# Antibody Fv designs against a LytTR family protein

The target was a LytTR family transcriptional regulator DNA-binding domain-containing protein.

Target sequence: MIELNVKDVLFFETHRNREMIVLHTQNEQFYAPGTLKYWTEALRASGERFEIIDRNNAAHLTKVKHVDRRFRIAYFSEGKDAKKCTISINNVAKVLAFLETKKGLA

Starting Fv (heavy chain H: and light chain L:, each numbered sequentially; target residues have no prefix): VH: QVQLVQSGAEVKKPGSSVKVSCKASGGTFTVYYTHWVRQAPGQGLEWIGRIFFILGTTNYNQKFKGRATITADKSTSTAYMELSSLRSEDTAVYYCARDSATRNSGLHYWGQGTLVTVSS VL: QIQLTQSPSSLSASVGDRVTITCSASSSSNFLYWYQQKPGKAPKAWIYYTSKLESGVPSRFSGSGSGTDYTLTISSLQPEDFATYYCQQYTLKGSTFGGGTKVEIK

A model of the two together, with the target as the first chain:
């Protein structure tokens, strides 16, 4: 019986064929009714930096570790089993700019 | 471990209103729903509605829309449910319950219940 | 709003019996949740996401189903299992409970 800390959510995505989202943590996933817009508003209101970065994805930007620019994929840890989500062409620059700010602590 | 403490039992006349409070304490949770559920004597659970504390948005069982009003005071971590135009069939134990909105694993925390008796 | 119909409304059973409770939804929905309630007490969360047992729930309990039809099964009924069981579901618009199934000692 464990509460889910919003700070542990890496990203969330639309659930196929349901009015739900799938929330991803490092090792688990959880399911909640709602849309990307609804949950992005809620998690931003809680003080965490969530952004919709693709049609079906919203990412916790402070948790992005690196980006594969060629395939437009955000990775949330190192290694081959890392959780990941896609980035739209229109959002790549924003995600990369945020990652540069995070590295420089600027 | 979250605790939910509700206001005390009430005896009401038909046509009046009742407002039940639910104060939360403990826990480190950041986003949640508070639900209101009632149970008439010898009967099943009936969902009344919920409030999403972080946004202040509400949803109601259509049966109670127009009679039930759910509000929250974030500064005191307290939710309220007001039911108007009371009838004898509104006699029930009224519970508040809390759901981790992002985990969505069910109503883990329940208040002790508030008996509302409606009689002439 | 989705309606949930539980069946049976009550049953009598002996210790050791296999017990099956059904919950039918008026339309295909998200995951189903189960609660156990004993007299004079608030309900306890029992099964979530249709089939996942809450912490402390004995392995003799199981949940299954999809679409509109769901079951809770107790493989070998124990004295502490005599209670009323409720199904519940959530949508973006809110929630509903089933009418309950009272499990009594025979």
């Amino acid at each position: 019986m464990i509460e889910l800390n919003v700070k542990d959510v890496l990203f969330f995505e639309t659930h196929r064929n349901r009015e739900m989202i799938v929330l991803h943590t490092q090792n688990e996933q959880f399911y909640a009714p709602g849309t990307l817009k609804y949950w992005t508003e809620a998690l931003r209101a809680s003080g965490e930096r969530f952004e919709i970065i693709d049609r079906n994805n919203a990412a916790h930007l402070t948790k992005v570790k690196h980006v594969d620019r060629r395939f437009r994929i955000a990775y949330f840890s190192e290694g081959k089993d890392a959780k990941k989500c896609t980035i739209s062409i229109n959002n790549v620059a924003k995600v990369l700019a945020f990652l540069e700010t995070k590295k420089g602590l600027a | 471990q979250v605790q939910l403490v509700q206001s005390g039992a009430e005896v009401k006349k038909p046509g009046s209103s009742v407002k039940v409070s639910c104060k939360a304490s403990g826990g480190t949770f950041t986003v949640y729903y508070t639900h209101w559920v009632r149970q008439a004597p010898g009967q099943g659970l009936e969902w009344i509605g919920r409030i999403f504390f972080i946004l202040g948005t509400t949803n109601y069982n259509q049966k109670f829309k127009g009679r039930a009003t759910i509000t929250a005071d974030k500064s005191t971590s307290t939710a309220y449910m007001e039911l108007s135009s009371l009838r004898s069939e509104d006699t029930a134990v009224y519970y508040c319950a809390r759901d981790s909105a992002t985990r969505n694993s069910g109503l883990h925390y329940w208040g002790q219940g508030t008996l509302v008796t409606v009689s002439s | 709003q989705i309606q949930l119909t539980q069946s049976p409304s009550s049953l009598s059973a002996s210790v050791g019996d296999r017990v099956t409770i059904t919950c039918s939804a008026s339309s295909s929905s998200n995951f189903l949740y189960w609660y156990q309630q004993k007299p004079g007490k608030a309900p306890k969360a029992w099964i979530y996401y249709t089939s996942k047992l809450e912490s402390g729930v004995p392995s003799r309990f199981s949940g299954s189903g999809s679409g509109t039809d769901y079951t809770l099964t107790i493989s070998s009924l124990q004295p502490e299992d005599f209670a009323t069981y409720y199904c519940q579901q959530y949508t973006l618009k809110g929630s509903t409970f089933g009418g309950g199934t009272k499990v009594e000692i025979k």

All structures and binding effects described here were computed rather than observed.

## CDR-H1 and CDR-H3

The first design combined H:F29S with H:T102V and came out ahead of the starting Fv in the prediction. In CDR-H1, H:F29 had only grazed L4, and the much smaller serine grazed E3 instead. In CDR-H3, H:T102 had packed against L4, L23 and W39, while valine, with a methyl in place of the hydroxyl, kept only L4. These contacts did not explain the gain or show which mutation caused it. The design became the parent, the base for subsequent mutations.

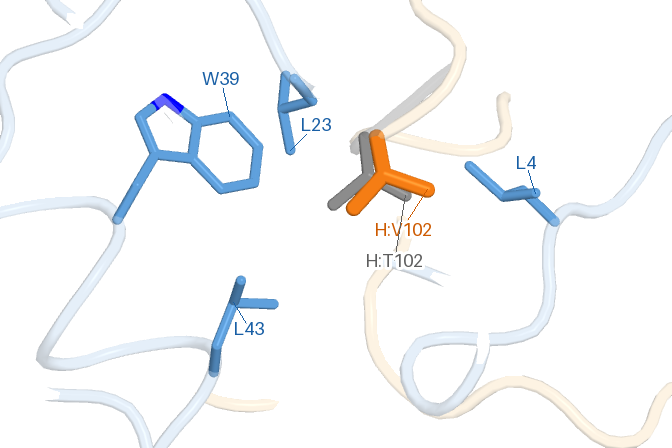
H:T102V, with the old side chain in gray, the new one in orange, and target residues L4, L23, W39 and L43 in blue. In every panel, a dashed line is a polar contact in that particular model; a bond that most other predictions lack is treated as absent in the text.

H:S105F was computed to be strongly unfavorable. The CDR-H3 serine had made only glancing contact with I2, and with phenylalanine the complex could not be modelled reliably. There may have been no room for an aromatic ring, or the loop may have needed serine to hold its shape.

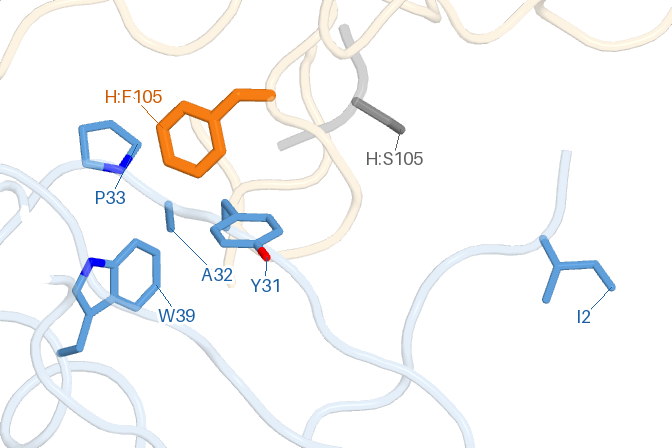
H:S105F with target residues I2, Y31, A32, P33 and W39.

## CDR-L3 and CDR-H1

L:L92Q came out about level with the parent in the prediction and was not kept. The CDR-L3 leucine had rested against E19 and G34. Glutamine retained only G34, while L:F31 picked up A32 and P33. The position apparently tolerated a polar side chain of similar size.

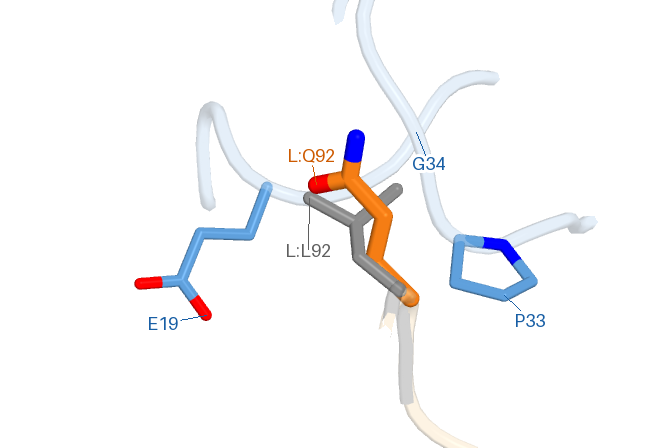
L:L92Q beside target residues E19, P33 and G34.

A design pairing H:Y33R with L:Y90K came out behind in the prediction. H:Y33 in CDR-H1 had hydrogen-bonded to Y38, whereas arginine found no stable partner on the target. In CDR-L3, L:K90 only brushed P33, as the tyrosine had. H:L55 and L:L92 gained contact with Y38, but the salt bridge from H:R98 to E3 disappeared, as did the packing of H:V31 on L43 and H:H108 on I2. These losses plausibly mattered, though neither mutation could be blamed alone.

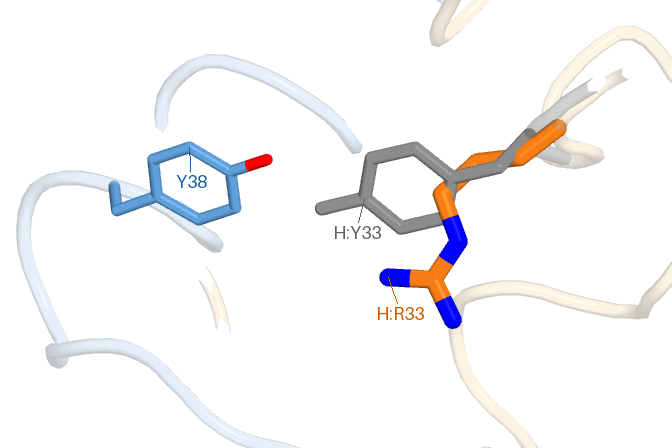
H:Y33R and target residue Y38.

## The middle of CDR-H3

H:N104A was computed to be unfavorable. Asparagine had formed a hydrogen bond with the backbone of Y31, a strand residue, and lain against A32. Alanine preserved the A32 contact but had no amide to make the bond. New packing of H:V102 on W39 and L:L92 on Y38 apparently did not compensate.

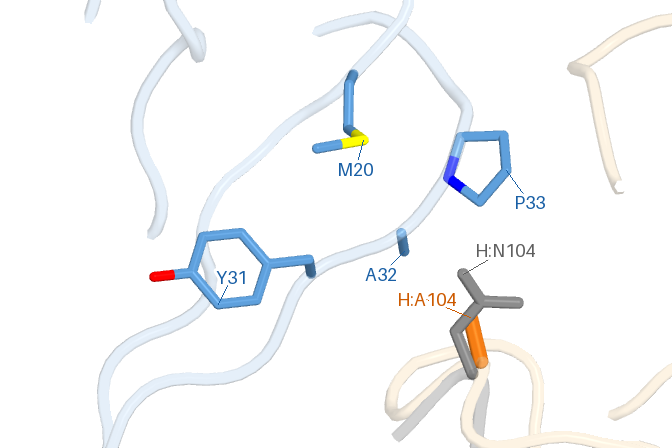
H:N104A among target residues M20, Y31, A32 and P33.

Combining the reversion H:V102T with L:L92Q left the prediction essentially unchanged, and the parent was retained. Threonine reached L23 and W39 again in addition to L4, and glutamine again gave up E19. H:L55 and H:T57 engaged Y38, while H:R103 lost L4. Since L:L92Q alone had been neutral, threonine and valine seemed about equally suitable, which indirectly suggested that H:F29S had contributed to the first gain.

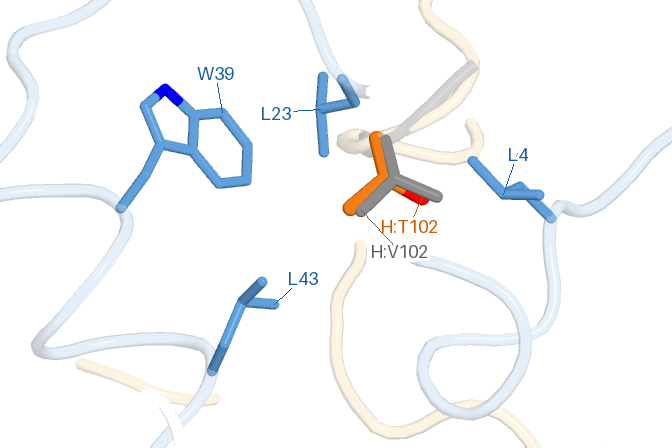
H:V102T with target residues L4, L23, W39 and L43.

With H:A101V, the design fell far behind in the prediction. Alanine had sat against W39, and the valine variant gave no dependable binding geometry. The fit against the tryptophan may have been too close to admit a branched side chain.

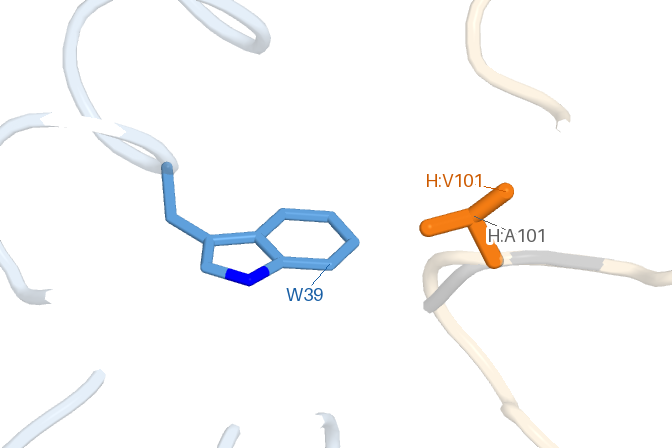
H:A101V next to target residue W39.

## Heavy-chain contacts around Y38 and W39

Together, H:Y33S and H:L55I were computed to be highly unfavorable. In the parent, H:Y33 had hydrogen-bonded to Y38, and H:L55 in CDR-H2 had covered the helical residues E41 and A42. The mutant could not be placed on the target with confidence. Serine was probably too short to replace the tyrosine's bond, but the altered branching of isoleucine could also have contributed.

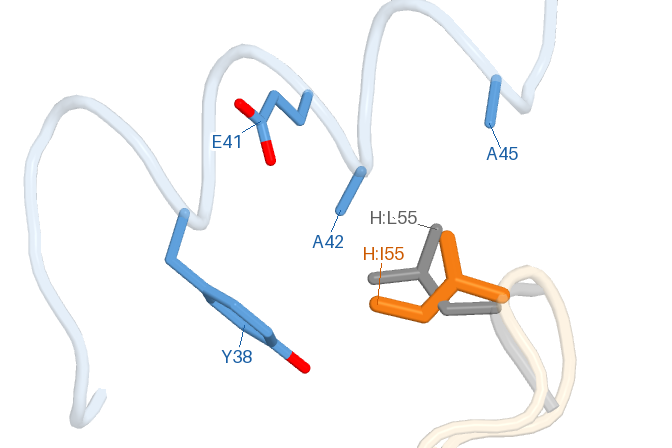
H:L55I with target residues Y38, E41, A42 and A45.

H:V102Y came out far behind the parent in the prediction. Where valine had packed only on L4, tyrosine contacted L4, V6, L23 and W39 and hydrogen-bonded to the backbones of L4 and V6. In the light chain, L:L92 gained Y38 and L:N30 lost M20. The richer local contacts did not account for the result. One possibility was that fitting the large ring strained the loop or shifted the Fv.

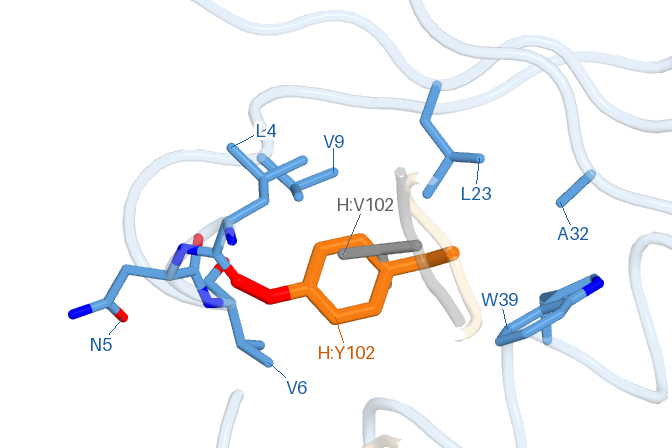
H:V102Y amid target residues including L4, V6, L23 and W39.

The CDR-H2 mutation H:L55R was computed to be very unfavorable. Leucine's packing on E41 and A42 gave way to a salt bridge with E41 and contact with Y38, and H:S29 settled against E3. A charge pair near solvent often yields little net benefit, and here it may have been a poor exchange for compact nonpolar contact with the helix.

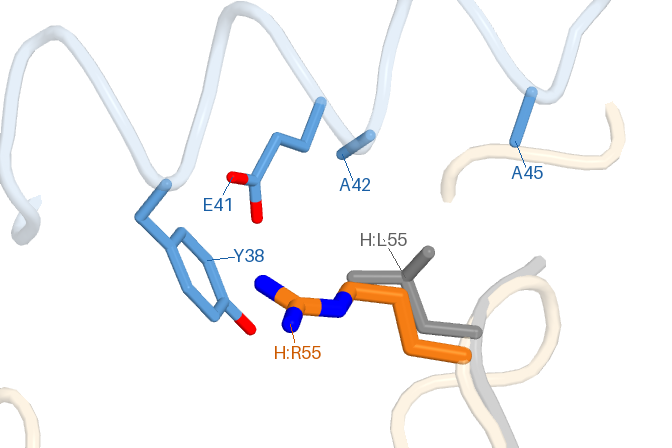
H:L55R alongside target residues Y38, E41, A42 and A45.

## Contacts with the target's N-terminus and loops

The design carrying H:Y109P and L:L92Y finished far behind in the prediction. H:Y109, at the end of CDR-H3, had leaned on I2, but proline made no lasting contact, and neighboring H:H108 moved from I2 to M1. The new light-chain tyrosine kept E19 and traded G34 for P33. Proline's restricted backbone may have distorted CDR-H3, although its effect could not be separated from that of the added bulk in CDR-L3.

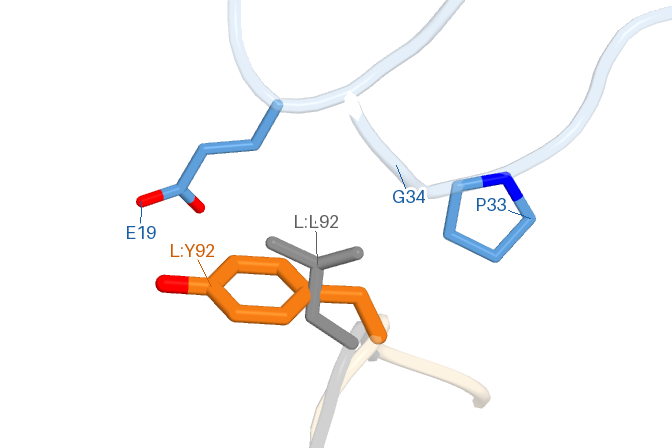
L:L92Y with target residues E19, P33 and G34.

## CDR-H2 and CDR-H3 across the helix and strand

H:I54V was computed to be roughly neutral and was not carried forward. Valine touched A42, A45 and S46 just as isoleucine had, so the extra carbon seemed dispensable on this part of the helix.

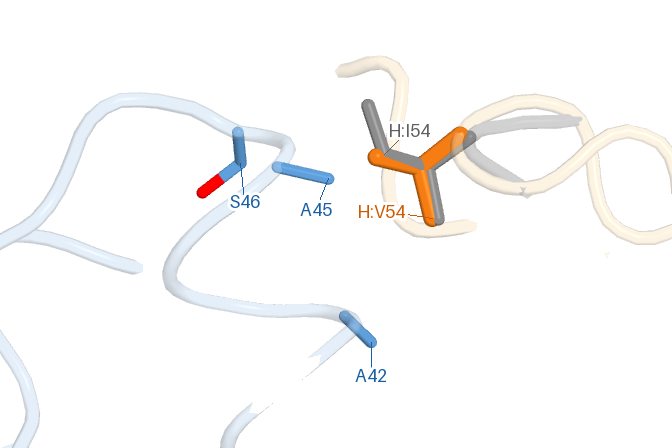
H:I54V beside target residues A42, A45 and S46.

H:N104D put the design far behind in the prediction. Asparagine had bonded to the Y31 backbone and packed against A32, while aspartate yielded no trustworthy model of the complex. Aspartate has nearly the same shape but is charged and lacks a side-chain hydrogen-bond donor. Taken with the milder loss for alanine, this suggested that the site favored a donor and also penalized negative charge.

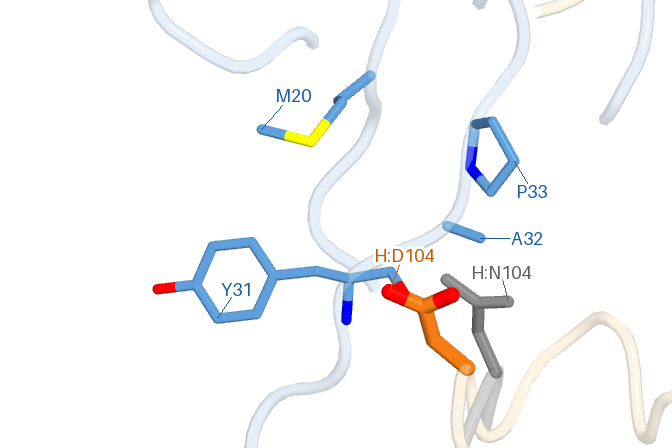
H:N104D with target residues M20, Y31, A32 and P33.

H:F52L was computed to be favorable, and this design became the parent. The CDR-H2 phenylalanine had contacted Y38, W39 and A42. Leucine gave up A42, but nearby residues made new contacts: H:Y33 packed on W39, H:L55 reached Y38, and H:T57 hydrogen-bonded to Y38. The smaller hydrophobic side chain may have let the surrounding loops fit the helix more closely.

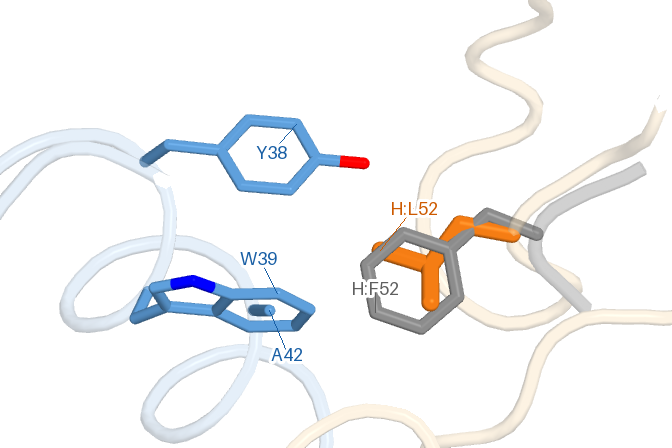
H:F52L facing target residues Y38, W39 and A42.

Introducing H:T57D along with H:A101V was computed to be strongly unfavorable. Aspartate kept threonine's hydrogen bond to Y38 but not its packing. H:V101 still touched W39, yet H:V102 lost the contacts with L23 and W39 that it had in this parent, and H:Y33 lost its bond to Y38. The pattern agreed with the crowding suspected for H:A101V alone, though the new charge may have added to the cost.

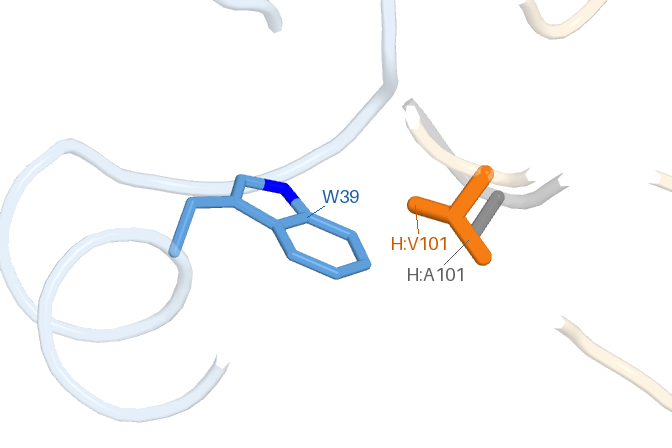
H:A101V shown with target residue W39.

## The interface as a whole

The best design carried H:F29S, H:F52L and H:T102V with an unchanged light chain, and it came out far ahead of the starting Fv in the prediction. Its interface was modelled with confidence.

Final sequence: VH: QVQLVQSGAEVKKPGSSVKVSCKASGGTSTVYYTHWVRQAPGQGLEWIGRILFILGTTNYNQKFKGRATITADKSTSTAYMELSSLRSEDTAVYYCARDSAVRNSGLHYWGQGTLVTVSS VL: QIQLTQSPSSLSASVGDRVTITCSASSSSNFLYWYQQKPGKAPKAWIYYTSKLESGVPSRFSGSGSGTDYTLTISSLQPEDFATYYCQQYTLKGSTFGGGTKVEIK

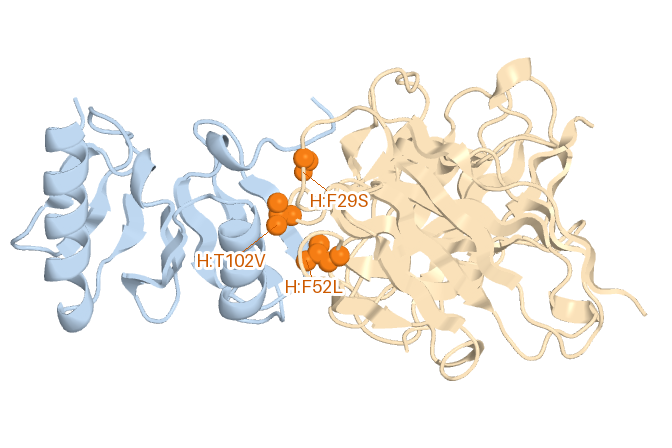
The final complex, with the target in pale blue, the binder in pale orange, and side chains that differ from the start as orange spheres.

Along the helix from Y38 to S46, the predictions favored medium-sized aliphatic side chains: H:L52, H:L55, and isoleucine or valine at H:54. Beside them, the hydroxyls of H:Y33 and H:T57 hydrogen-bonded to Y38. In CDR-H3, they favored a small H:A101 against W39, a compact valine or threonine at H:102 near L4 and L23, the neutral amide of H:N104 at the Y31 backbone, and a small H:S105.

In the final model, H:S29, H:R103, H:H108, H:Y109 and the salt bridge from H:R98 to E3 held the target's N-terminus. L:N30, L:F31 and L:Y49, which were never mutated, covered M20 and Y31, while L:92 accepted leucine or glutamine.

The predictions argued against added bulk at H:101, H:102 or H:105, arginine at H:55, and alanine or aspartate at H:104. Replacing H:Y33 or H:Y109 also looked risky, although that evidence came only from paired mutations. Overall, they appeared to favor a close fit of the loops as a group over extra contacts from any one large side chain.